Minibinder substitutions against N5-carboxyaminoimidazole ribonucleotide mutase

A tyrosine on a helix near the target's N-terminus was the landmark of this site on N5-carboxyaminoimidazole ribonucleotide mutase from Bacillota. Nothing was measured: all structures were computed, and every effect on binding reflects how a predictive model judged the interface.

Target sequence: MITSIPFASAYRTPERAYDYARYAEAKGIEVIIAGAGGAAHLPGVAAAITALPVIGVPIKTSSLNGLDSLLSIVQMPRGIPVATVGINNAQNAGLLSAQIIGIKDTDIRNKIKKYKNNMKAEVSAKAEKLETVGYHDYLGDIGDM

Starting binder, 85 residues: DDDDEVEDEIELAPLAFFDLLNVNDDDDDDDTYAVLKLNDGLFKVIIESRSSDGRVRKYQFEIVEDDDAVFAFIRRLTVSPDDDQ

Predicted starting complex, target first:
Amino acid sequence: MITSIPFASAYRTPERAYDYARYAEAKGIEVIIAGAGGAAHLPGVAAAITALPVIGVPIKTSSLNGLDSLLSIVQMPRGIPVATVGINNAQNAGLLSAQIIGIKDTDIRNKIKKYKNNMKAEVSAKAEKLETVGYHDYLGDIGDM
Amino acid sequence: DDDDEVEDEIELAPLAFFDLLNVNDDDDDDDTYAVLKLNDGLFKVIIESRSSDGRVRKYQFEIVEDDDAVFAFIRRLTVSPDDDQ
């Protein structure tokens, strides 16, 4: 199983991103995920060109920890939305893309429901345990201190 | 800024998609993915999922690095009606 391939570093070619966004729908693309850091203008440019949904992933930067990335991606003019996930959260972008595809794909929608039910059960069990443990541990810790 | 971190983060999107398809169907031993490098700054991740009723679905992430951005273009691959033989 191959889990990743190293990217070849691409030189600055913003014209390539325009072409990919312009022709994506004709190629059968349904969702675009765009990750960028710093003055991250390219996700918004893609969103301005295509009718397809664009999910933005702001990437953490050394100078501003990704706040610059987030604001550059999410702050597009009215009419040009970018559905922006949390900083460094490409995992949620992948899940959101599955949700969009699942609008027309019943199998993937059912898997999304199962995924969310499993997550709901885990959260509920943790909250019930925390309330029980927190009550006893909280009172015990104060007593011991 | 570390451009390699953008590439690493975007690769997590296909993995999250694959993990979602794999939820509690550990009897589906046909869930796989493959990574193909095509050109400088372009590669594909193809995810194949087989449901318990035998239907096969393929999803493609075409991943492109452009300047300081990395894009994933996602499509459902068309499968033959006879794939469920």

The tyrosine, target Tyr20, met binder Val64 and Phe73. The binder's fourth strand paired with the target backbone between Glu30 and Gly35, while its first helix reached from target Ile59 to Ile112. The starting binder was the first working design.

Mutant 1. Benchmarked against the working design, E5D+K37S+F73H ranked lower for predicted binding. Binder Phe73 had packed against target Tyr20, Ile29 and Ile32. Histidine kept the first two and hydrogen-bonded to Tyr20, but lost Ile32 as the binder shifted. Positions 5 and 37 had only grazed the target. A smaller, polar ring may suit this hydrophobic patch less well, though no substitution was tested alone.

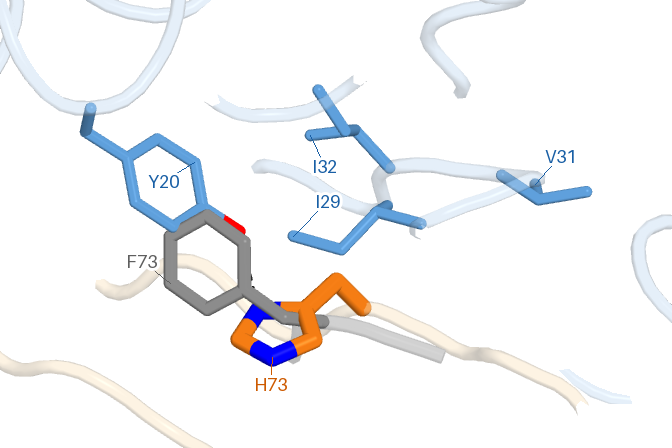
F73H by target Tyr20, Ile29 and Ile32, with the old binder laid onto the new pose (old side chain gray, new orange, target residues blue). Each close-up shows one of several predicted models, with close polar atoms joined by dashes; the text follows the consensus of the predictions, so the two can differ.

Mutant 2. Predicted binding after L20V was much weaker. Binder Leu20, on the first helix, had packed against target Leu95, Lys111 and Ile112, and the mutant could not be placed reliably. Valine is shorter and less comfortable in helices, so it probably filled this spot poorly.

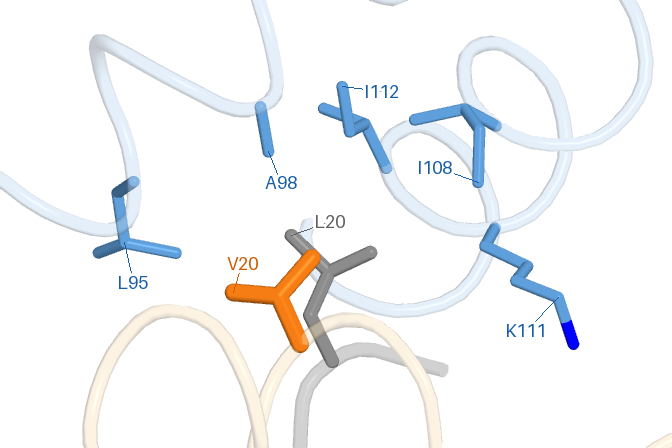
L20V with target Leu95, Lys111 and Ile112.

Mutant 3. Relative to the working design, D67E made a far poorer binder in the model. Loop residue Asp67 had only brushed target Leu42, yet lengthening it left the binding mode uncertain. The contacts did not explain this.

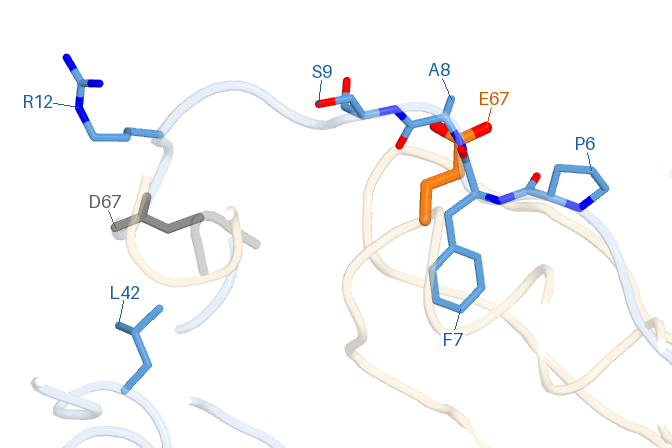
D67E laid onto the earlier pose, with target Phe7, Arg12 and Leu42.

Mutant 4. With G41L, computed target binding was greatly diminished. Binder Gly41 had no lasting target contact, and the mutant found no convincing placement. Glycine allows backbone angles that leucine disfavors, so its loop may have been strained.

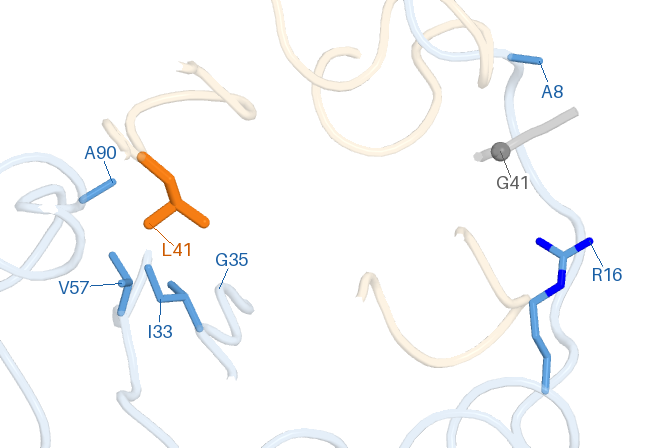
G41L laid onto the earlier pose, with target Ala8, Ile33 and Val57.

Mutant 5. The predicted interaction of D25E lost much strength against the working design. Binder Asp25, in a loop, had formed a salt bridge with target Lys114, whereas glutamate made no persistent contact. The binder shifted, and its Val6 and Glu9 left target Ile59. Charge was conserved, suggesting that side-chain length mattered.

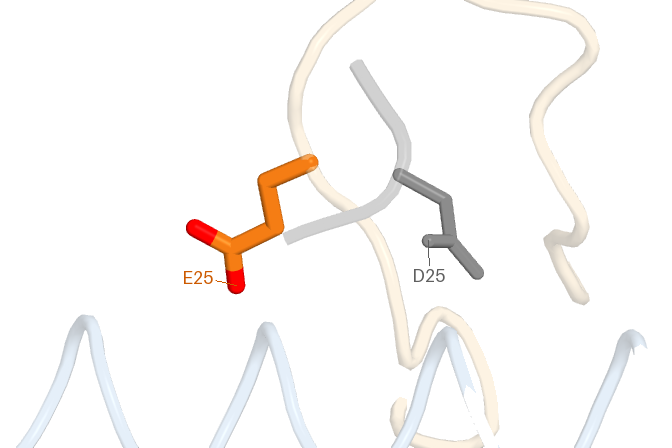
D25E with the old binder laid onto the new pose and no target residue near enough to draw.

Mutant 6. E5K+E7D+D67E ranked far below the working design for predicted binding. On the first helix, Glu5 had grazed target Lys60 and Glu7 had no regular partner. No dependable complex emerged. Lysine might repel target Lys60, but D67E alone had already caused a large loss.

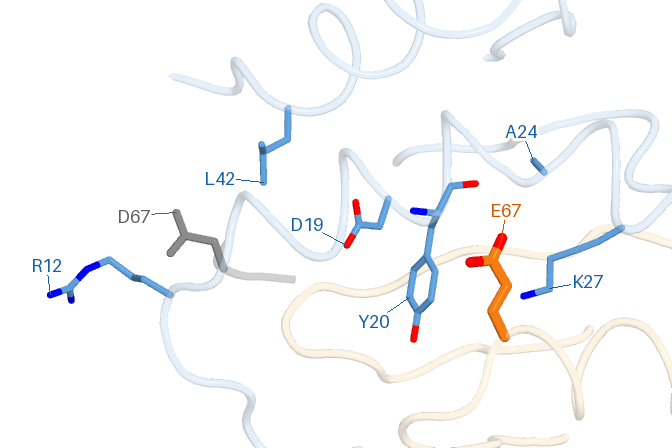
D67E laid onto the earlier pose, with target Arg12, Tyr20 and Leu42.

Mutant 7. Binding after F61Y was expected to be much weaker. Phe61, on the binder's third strand, had lightly touched target Ile33 and Ser97, and with tyrosine the placement became unreliable. The added hydroxyl may have lacked room or a partner, though such faint contacts offered little evidence.

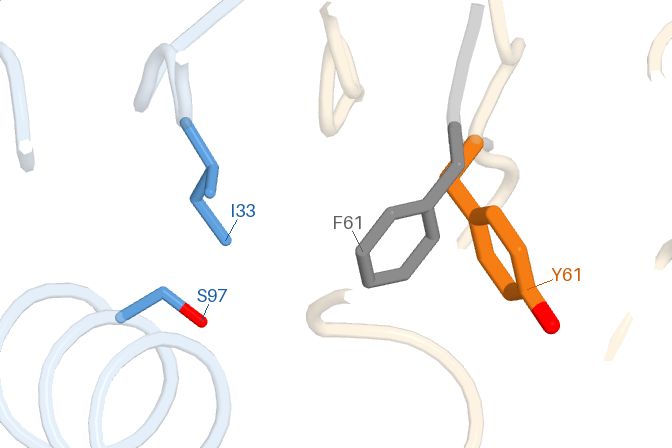
F61Y with target Ile33 and Ser97.

Mutant 8. L21E+K37Y+F71L made a far poorer predicted binder than the working design. Binder Leu21 had packed against target Ile108 and Lys111, and Phe71 against target Ala17, Ala34, Leu42 and Ala46, while Lys37 merely skimmed target Ala8. No clear binding mode remained. Charging one hydrophobic contact and shrinking another could both have hurt, but their effects were inseparable.

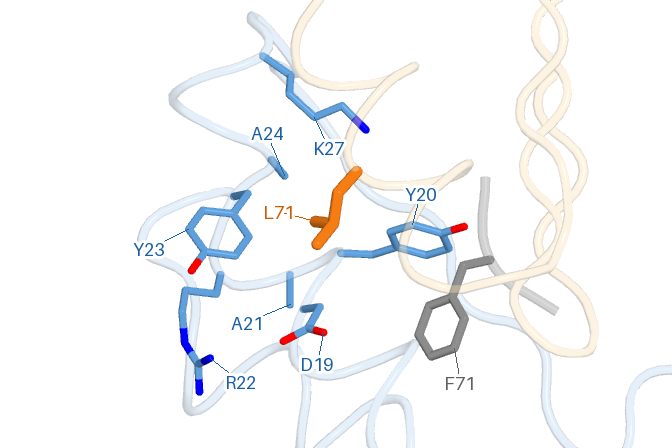
F71L laid onto the earlier pose, with target Tyr20, Ala21 and Ala24.

Mutant 9. For F71W, modelled target binding was sharply diminished. The mutant had no trustworthy placement. Phe71, on the pairing strand, had occupied a pocket of three target alanines and Leu42 that was probably too tight for tryptophan. With mutant 8, this hinted at a narrow size preference.

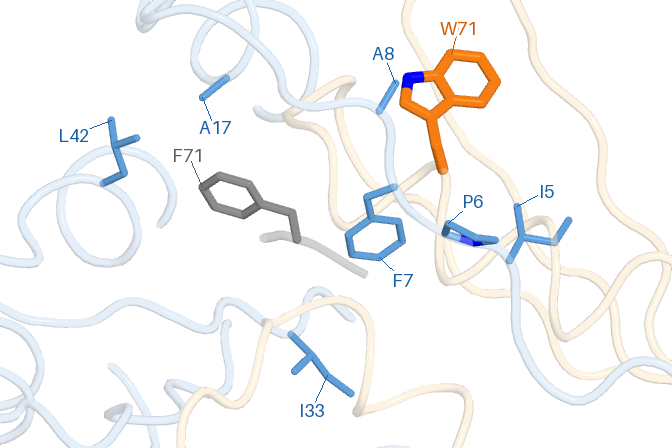
F71W laid onto the earlier pose, with target Ala17, Ile33 and Leu42.

Mutant 10. The computed interaction of V6T lost considerable strength against the working design. Val6, on the first helix, had packed against target Gly35 and Ile59, but threonine held no contact and the binder moved. The two side chains have similar shapes, so the hydroxyl was the likely liability on this nonpolar surface.

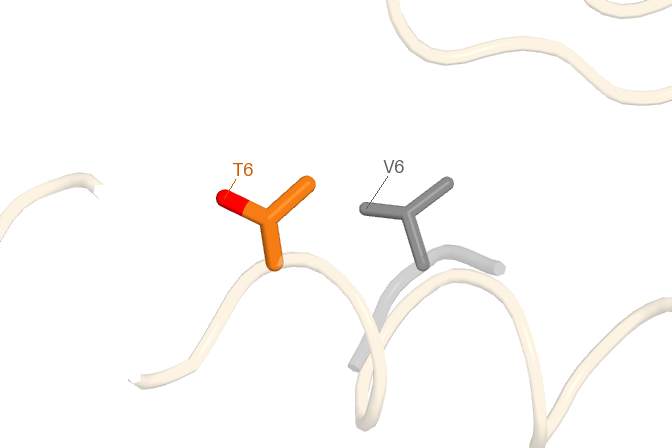
V6T with the old binder laid onto the new pose and no target residue within drawing range.

Mutant 11. Against the working design, L36V ranked far lower for predicted binding. Leu36, on the binder's first strand, had just reached target Ile5, and the shorter valine gave no reliable complex. So slight a contact did not account for the drop.

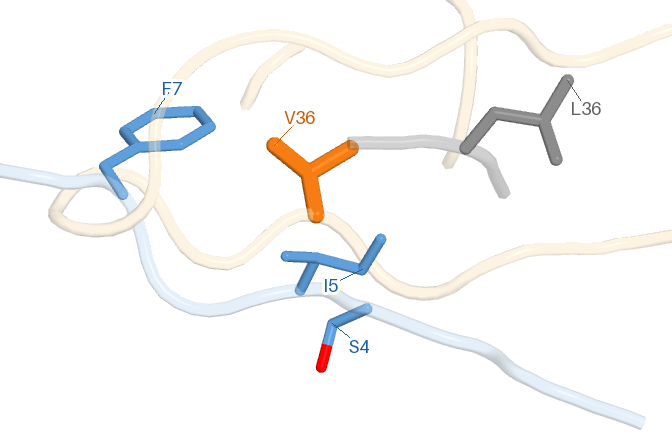
L36V laid onto the earlier pose, with target Ser4, Ile5 and Phe7.

Mutant 12. Predicted binding after V6T+F17Y+L20R was much weaker. All three put polar groups on the helix's contact face, where Phe17 had packed against target Ala98, Ile101 and Ile108, and Leu20 lay against target Lys111. The binder's position became uncertain. Arginine might repel that lysine, but V6T was already costly alone.

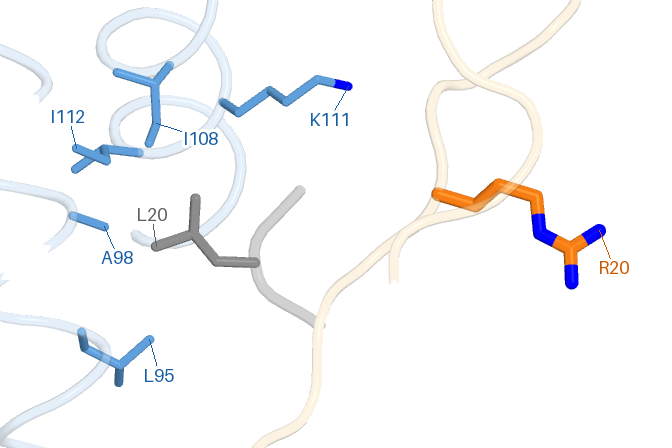
L20R laid onto the earlier pose, with target Leu95, Lys111 and Ile112.

Mutant 13. Relative to the working design, V64I made a better predicted binder. Val64, on the third strand, had packed against target Tyr20, and isoleucine kept that contact while reaching target Arg16. Elsewhere, binder Glu9 gained hydrogen bonds to the backbone of target Asn89 and Ala90. The extra carbon probably improved packing while retaining the β-branching that suits strands. This became the working design.

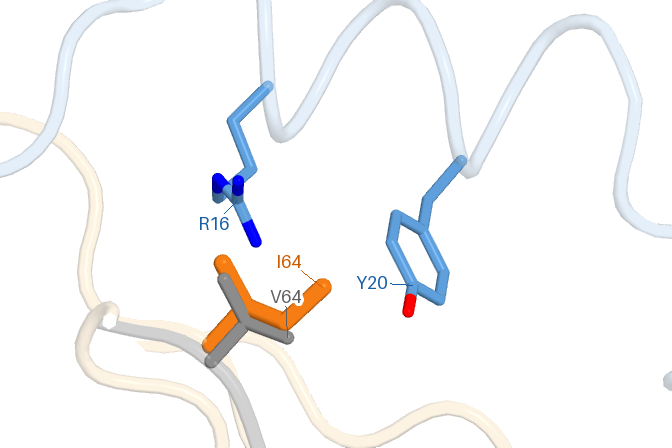
V64I with target Arg16 and Tyr20.

Mutant 14. With I63E, predicted target binding was greatly diminished. Binder Ile63 had packed against target Phe7 at the start but had no consistent contact in the working design. The mutant could not be placed with confidence. Glutamate may have unsettled the third strand, although the contacts gave no direct explanation.

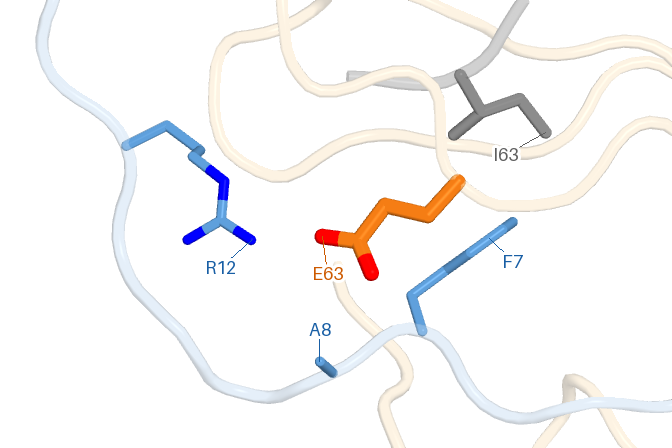
I63E laid onto the earlier pose, with target Phe7, Ala8 and Arg12.

Mutant 15. The modelled interaction of I10W lost much strength against the working design. Ile10, on the first helix, had packed against target Gly35 and Val57, and tryptophan added target Ile33 and Ala34. However, the binder shifted, its Val6 losing target Gly35 and Ile59, and its Glu9 losing Ile59. The rigid ring apparently gained contacts at its neighbors' expense.

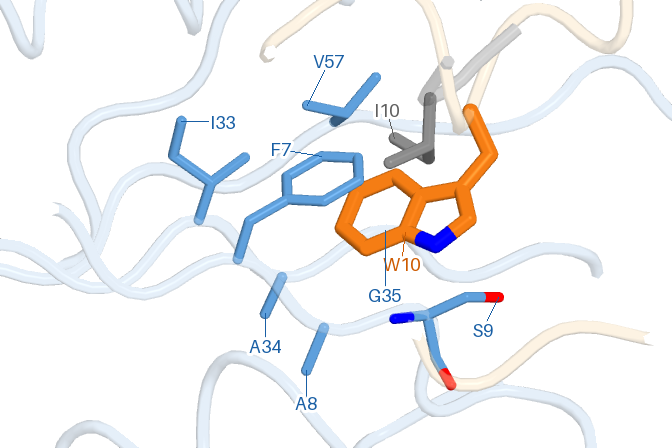
I10W with target Ile33, Ala34, Gly35 and Val57.

Mutant 16. Benchmarked against the working design, D3I+I10M+D66Q ranked higher for predicted binding. Binder Ile3 grazed target Arg12, where aspartate had had no steady partner. Met10 kept target Gly35 and Val57 and added Phe7 and Ile33, perhaps because its flexible chain fitted where tryptophan's ring had not. On the third strand, Gln66 kept aspartate's hydrogen bond to the backbone of target Ala17, added one to that of Arg16, and traded packing on Pro14 for Glu15. Binder Leu20 lost target Leu95 and Ala98. No single substitution could be credited, and all three were carried forward.

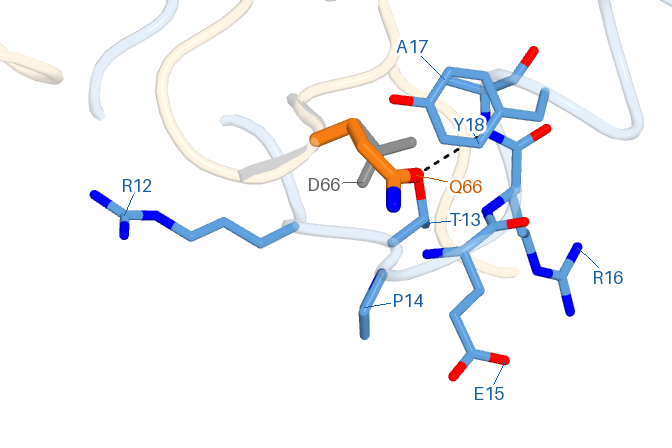
D66Q with target Pro14, Glu15, Arg16 and Ala17.

The best design overall was mutant 16, carrying D3I+I10M+V64I+D66Q. It was predicted to bind better than the starting binder, with a confidently modelled interface.

Final binder: DDIDEVEDEMELAPLAFFDLLNVNDDDDDDDTYAVLKLNDGLFKVIIESRSSDGRVRKYQFEIIEQDDAVFAFIRRLTVSPDDDQ

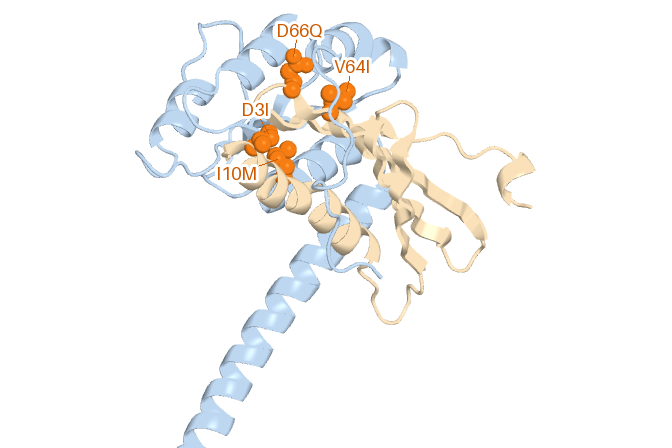
The final complex, with the target pale blue, the binder pale orange and side chains that differ from the start as orange spheres.

The predictions favored a binder that paired its strand at positions 70–74 with the target backbone and surrounded it with well-fitted hydrophobic side chains. These were Phe71 by target Ala34 and Leu42, and Phe73 and Ile64 against target Tyr20. On the binder's helix, they favored nonpolar Val6 by target Ile59 and full-length Leu20 by target Ile112, with Phe17 retained against target Ile101. Met10 and the backbone-bonding Gln66 were supported only in combination with Ile3. At the edge, the shorter Asp25 was preferred beside target Lys114.

The predictions disfavored tryptophan at binder positions 10 and 71, polar groups on the helix's hydrophobic face, and shortening Leu20 or Leu36. They also argued for keeping binder Gly41, Phe61, Ile63 and Asp67, where having little target contact did not make substitution safe.